The binder covers a largely helical surface of UPF0122 protein H9684_11735, from Bacillota, where hydrophobic side chains lie among acidic and basic ones. It is a nanobody, numbered here sequentially rather than by an antibody scheme. All structures and binding outcomes are computed, with none measured at the bench.

Target sequence: MEISLLFDFYGDMLTEKQRDVVELYYNDDLSLAEIAENAGITRQGVRDSIKRAEAQLLEMEDRLGLARRFRSVREGFEAIQAAAREIQELNARFGYSREIEQRVQTILDLSRQLSEE

Starting binder sequence: QVQLVESGGGLVQAGGSLRLSCAASGRDDSDGIFGWFRQAPGKEREFVAAIDGDNDETYYADSVKGRFTISRDNAKNTVYLQMNSLKPEDTAVYYCAATRNPLRFLLRRRNIDYWGQGTQVTVSS

In the starting model, the binder's CDR2 pairs acidic side chains with target R63 and R69 and rests Y59 against target E59 and M60. CDR1 touches target L64 and L66, CDR3 reaches target F9, F70 and V73, and the framework covers target D12 and M13. Each variant is compared with the parent sequence, the best design up to that point.

The changes D52->Y/L103->K render the binder far less sticky toward the target in the prediction. In the parent sequence, D52 forms a salt bridge with target R69 and L103 lies against target V73. The variant cannot be placed reliably, so a poor fit of either the ring or the new charge is only an inference.

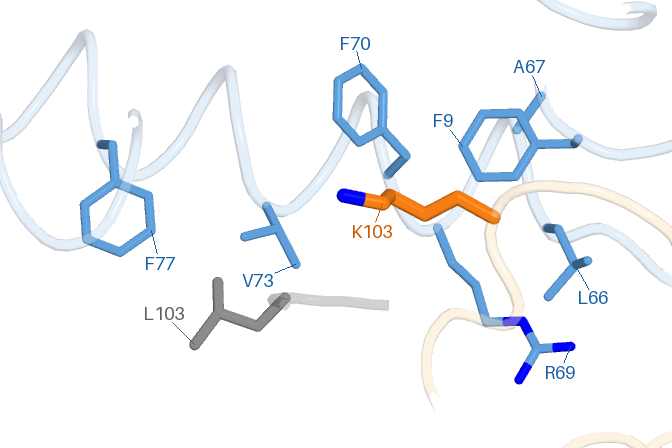
L103->K is laid onto the parent pose near target F70, V73 and F77, with the old side chain gray, the new orange and target residues blue. The close-ups each come from a single predicted structure, whose polar contacts are dashed; the text follows the consensus of the predictions, so the two can differ.

Predicted affinity after F105->S/N111->L is improved. Binder N111 hydrogen-bonds to the backbone of target F9, whereas leucine settles against target M13, a natural hydrophobic partner. Binder position 105 only grazes target F9 either way, while binder L106 gains contact with target F9 and L66. Better nonpolar packing may explain the gain, and both changes are carried forward.

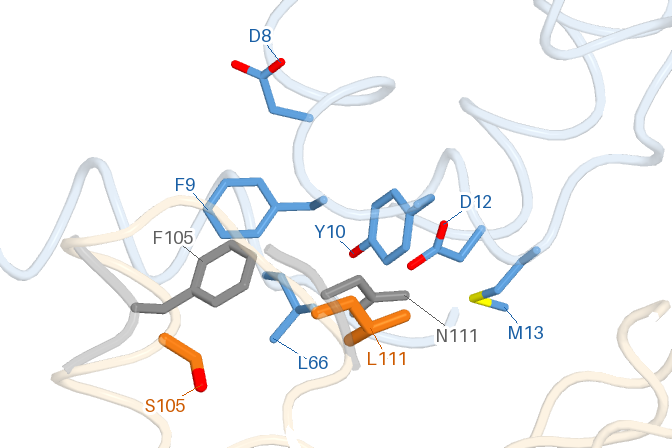
N111->L and F105->S are shown with target F9, Y10 and M13.

Between I33->Y/L107->V/R110->K and the parent sequence, the modelled binding advantage goes to the parent. There, I33 sits on target L66, L107 brushes target F70 and L114, and R110 has no lasting partner. Tyrosine may be too large at position 33, but no dependable structure shows this.

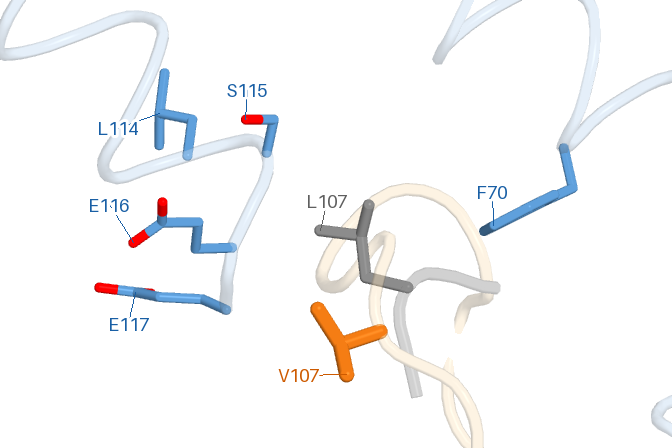
L107->V is shown with target F70, L114 and E117.

After A50->F/S105->M, the expected affinity is lower. Both binder positions previously make only glancing contact; now F50 meets target M13 and L64, and M105 meets target L66. Binder Y59, however, loses target M13, suggesting that the added bulk displaces a more useful contact.

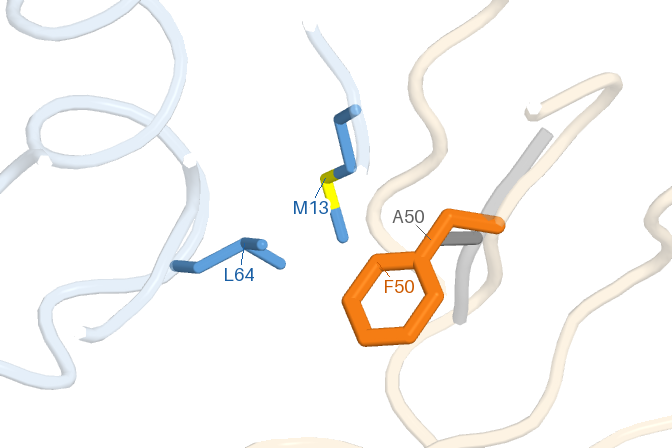
A50->F appears beside target M13 and L64.

The variant T58->L/L106->E is classed by the computation as affinity-reducing. Binder position 58 loses its backbone hydrogen bond to target R63. At 106, leucine covers target F9, L66, R69 and F70, whereas glutamate lies against target E117. Trading a mostly nonpolar seat for a like-charged neighbour is plausibly costly.

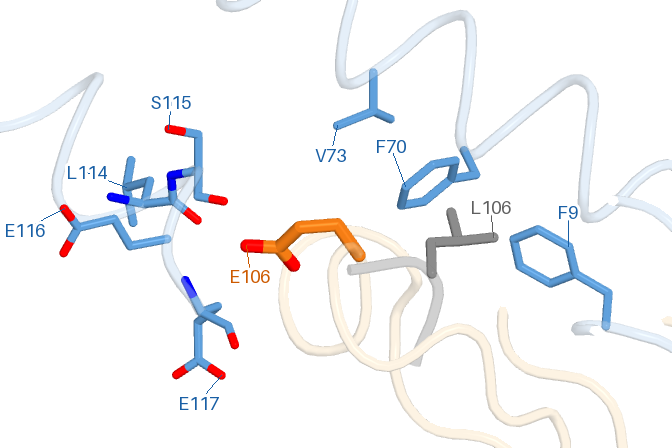
L106->E is shown with target F9, F70 and E117.

With E57->D/L103->N/S105->I, predicted binding worsens. The shorter acid at binder position 57 loses the salt bridge to target R63, N103 gives up leucine's contact with target V73, and I105 merely skims target F70. Little appears to replace what is lost.

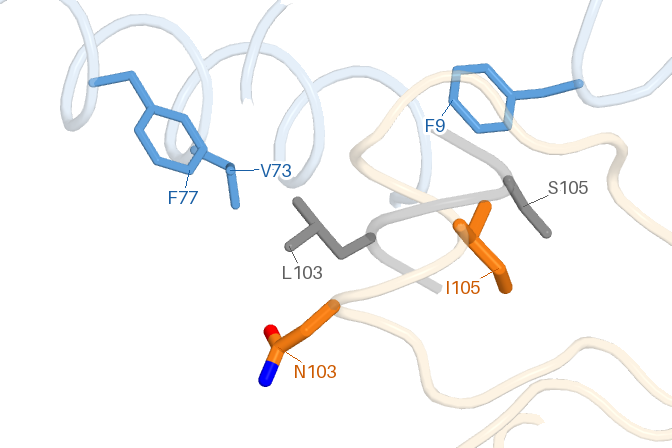
S105->I and L103->N appear with target F9, V73 and F77.

The changes Y59->F/R109->Q/L111->I are predicted to make the binder much less sticky, and its pose becomes uncertain. They remove a hydroxyl from the ring lying on target M13, E59 and M60, take away the charge that pairs with target D8, and alter the branching of a side chain on target M13. Each looks modest, and their effects cannot be separated.

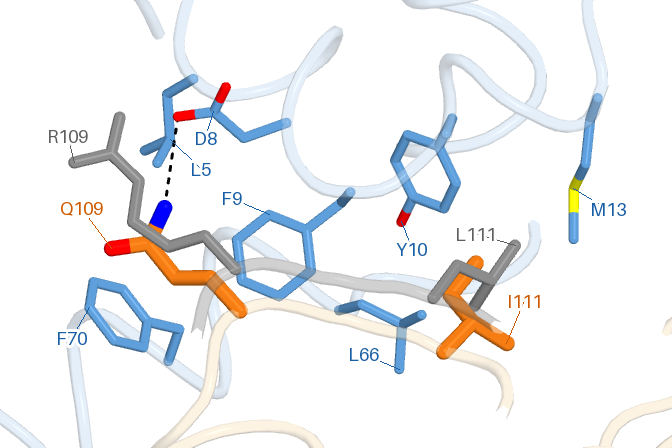
R109->Q and L111->I are shown with target D8, F9 and M13.

Computed affinity after L106->G/R109->I is greatly reduced, with no trustworthy pose. In the parent sequence both side chains cover target F9 and F70, and R109 also bridges to target D8. Disturbing both at once may leave CDR3 without a hold on this patch.

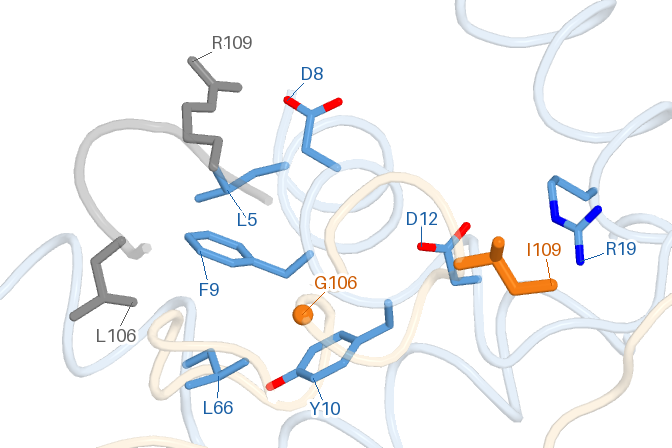
R109->I and L106->G are laid onto the parent pose near target D8, F9 and L66.

Against Y59->N/L107->Y, the parent sequence has a large advantage in predicted binding. Asparagine probably cannot replace the broad ring lying across target M13, E59 and M60, while tyrosine adds bulk where binder L107 scarcely reaches the target. The variant's own contacts are unresolved.

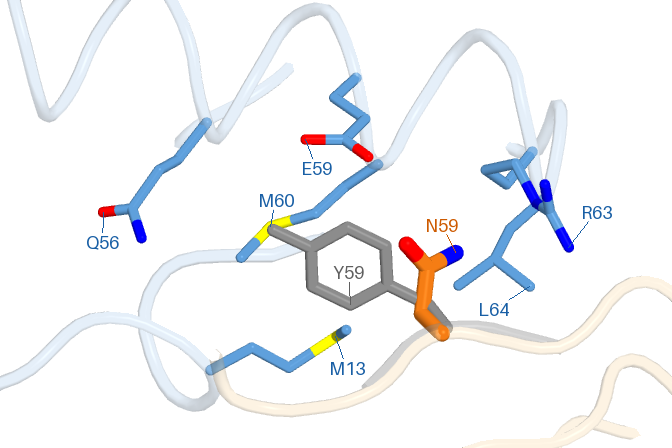
Y59->N is laid onto the parent pose near target M13, E59 and M60.

After I33->V/E57->S, the modelled affinity is higher. Binder V33 keeps isoleucine's contact with target L66, and S57 exchanges a salt bridge with target R63 for a hydrogen bond to that residue's backbone. A short polar group thus seems able to replace the charge pair. Both changes enter the parent sequence.

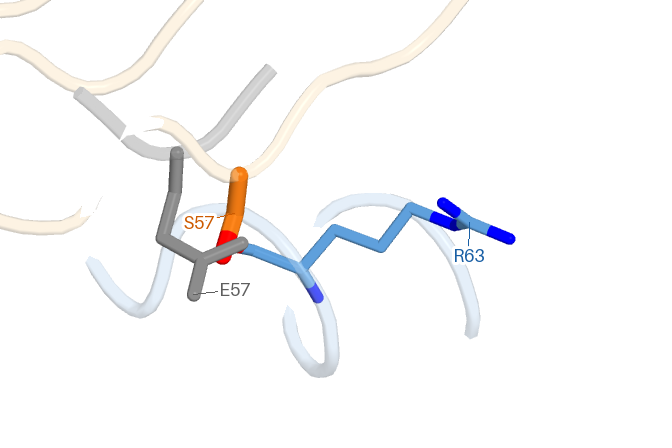
E57->S appears beside target R63.

The prediction classes T58->A/R104->L/L111->D as strongly affinity-reducing and gives no reliable placement. The salt bridge from binder R104 to target E117 is removed, and an acid replaces the leucine on target M13, near the acidic target D12. Either could be costly, whereas the backbone bond from binder position 58 to target R63 need not require threonine.

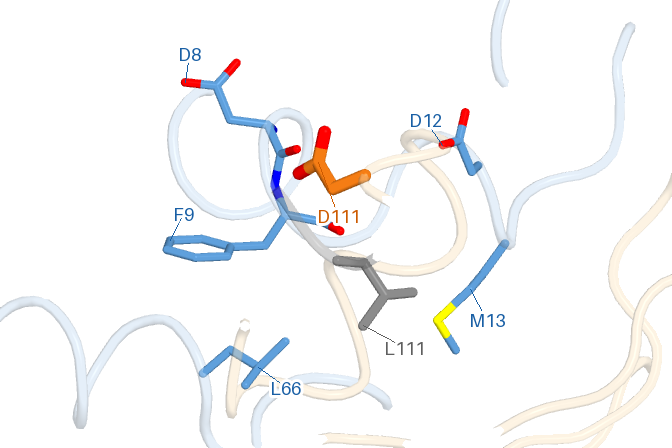
L111->D is laid onto the parent pose near target D8, D12 and M13.

With L103->Q/R104->K/R109->T, binding is expected to worsen sharply. In the parent sequence these positions engage target V73, E117 and D8, respectively. Lysine preserves a charge, but threonine has neither the charge nor the reach of R109. Without a credible pose, the cause remains open.

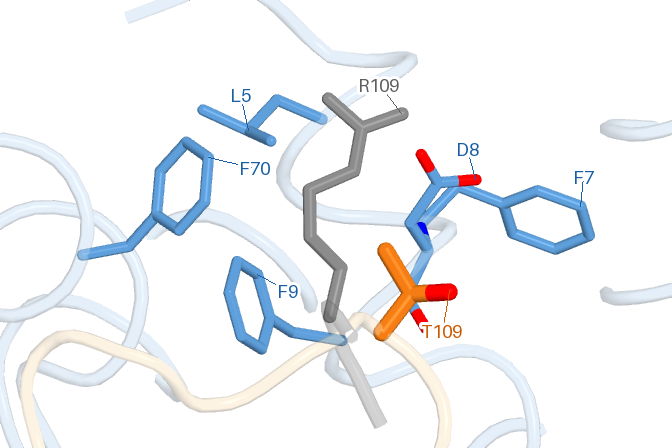
R109->T is laid onto the parent pose near target L5, D8 and F9.

The changes D52->N/T58->A/L106->S render the binder stickier in the model, and its pose shifts. Binder N52 replaces the salt bridge to target R69 with hydrogen bonds to the backbone of target R63 and L64; unlike a carboxylate, its amide can donate to carbonyls. Binder A58 retains the backbone bond to target R63, while S106 keeps target F9 but releases L66 and R69. Binder V33, A50 and N52 now gather on target L64, which may compensate, and binder R109 moves from target D8 to D12. All three changes are kept.

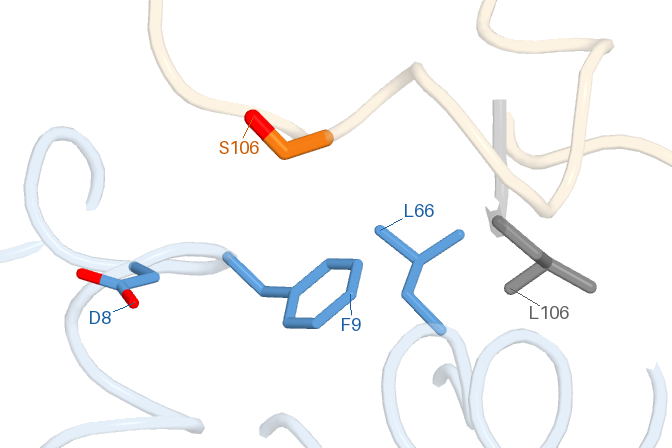
L106->S is shown near target D8, F9 and L66, with the old binder laid onto the new pose.

Predicted affinity after L103->F/L107->Y is essentially unchanged. Binder F103 occupies much of leucine's site around target V73 and F77. Binder Y107 loses the backbone bond to target F9 and the packing on target Y10, M13 and L66 that leucine makes in the shifted pose. The contacts do not explain the tie, and the parent sequence stays.

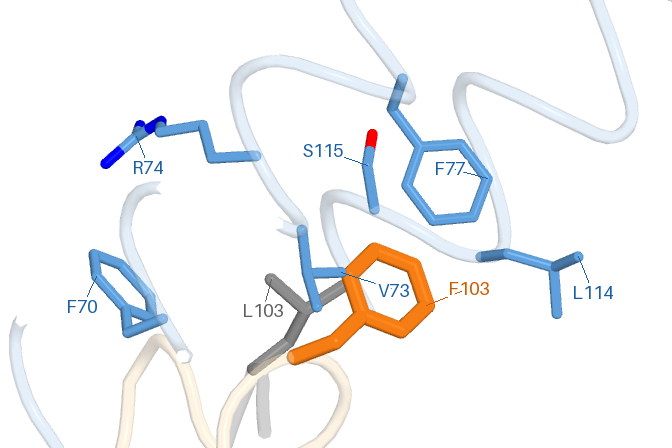
L103->F appears with target V73, F77 and L114.

Between Y59->K/R104->N and the parent sequence, computed binding heavily favors the parent. There, Y59 spans target M13, E59, M60 and R63, and R104 hydrogen-bonds to the backbone of target E116 and E117. The variant finds no convincing pose, perhaps because a flexible lysine and a short amide weaken both holds together.

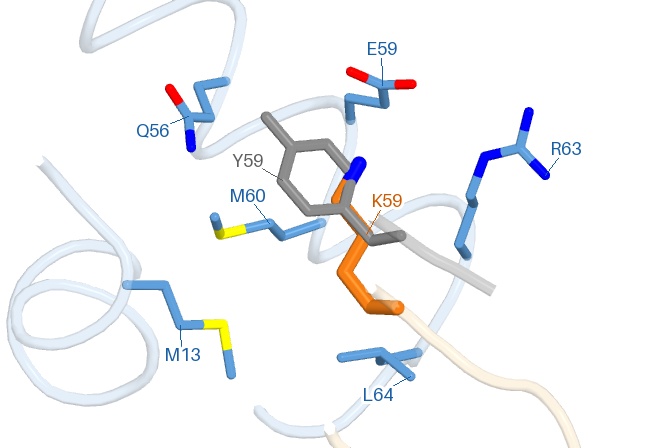
Y59->K is shown with target M13, E59, M60 and R63.

After S105->T/R109->S, the expected affinity is about the same. Binder position 105 goes from grazing target F9 to engaging target V73, R74, F77 and S115, while position 109 loses its salt bridge and backbone bond to target D12. Gain and loss may cancel, and neither change is kept.

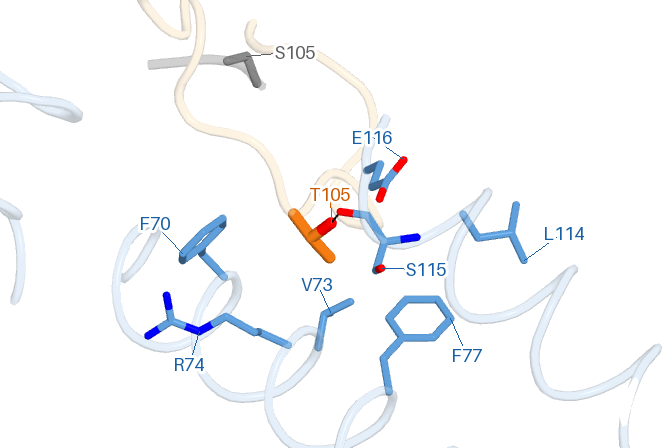
S105->T is shown near target V73, F77 and S115, with the old binder laid onto the new pose.

The variant N101->D/L103->R/R109->I is predicted to be affinity-enhancing. Binder D101 loses a hydrogen bond to the backbone of target E117, but R103 forms a salt bridge with that residue and bonds to the backbone of target L114. It also retains leucine's contact with target F77, as suits a long chain with a charged tip. Binder I109 keeps the packing and backbone bond to target D12 without the salt bridge, and binder S106 gains bonds to the backbone of target D8 and F9. The changes are retained together.

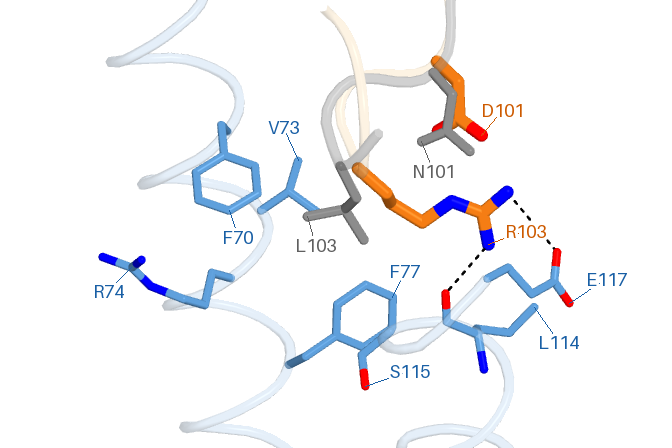
L103->R and N101->D appear with target F77, L114 and E117.

This last variant is the best overall, with a confidently modelled interface and far better predicted binding than the start. It carries I33->V/D52->N/E57->S/T58->A/N101->D/L103->R/F105->S/L106->S/R109->I/N111->L.

Final binder sequence: QVQLVESGGGLVQAGGSLRLSCAASGRDDSDGVFGWFRQAPGKEREFVAAINGDNDSAYYADSVKGRFTISRDNAKNTVYLQMNSLKPEDTAVYYCAATRDPRRSSLRIRLIDYWGQGTQVTVSS

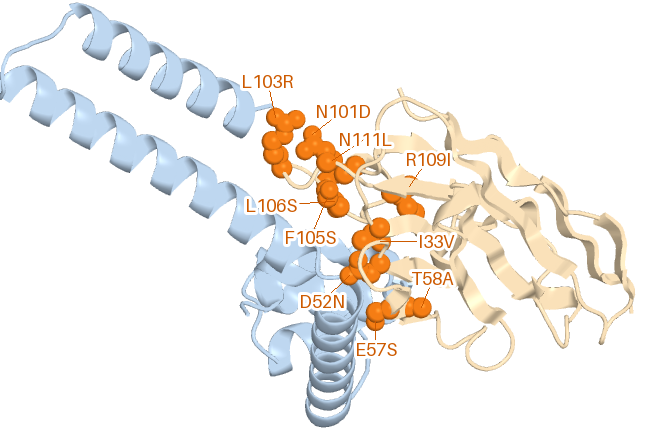
The final complex shows the target in pale blue and the binder in pale orange, with side chains that differ from the start as orange spheres.

The predictions favor a binder that covers this target's hydrophobic surface and hydrogen-bonds to the backbone around it, although grouped changes make each preference an inference. Binder F47, Y59 and L107 cover target M13, and compact V33 and A50 fit against target L64. Small residues at binder positions 52, 57 and 58 suit target R63 and L64, while binder residues 106 to 109 run along target F7 to D12, with binder R108 pairing with target D12. In the final pose, arginine at binder position 103 suits the boundary between target F77 and E117.

The predictions disfavor variants with aromatic bulk at binder positions 33, 50 or 52, an acid at 106, or replacements for Y59, R104 or L111. Other preferences seem to depend on context: every variant replacing binder R109 fares badly while that arginine pairs with target D8, yet after the pose shifts the best design has isoleucine there. A salt bridge is therefore best judged together with the packing and backbone bonds that could take its place.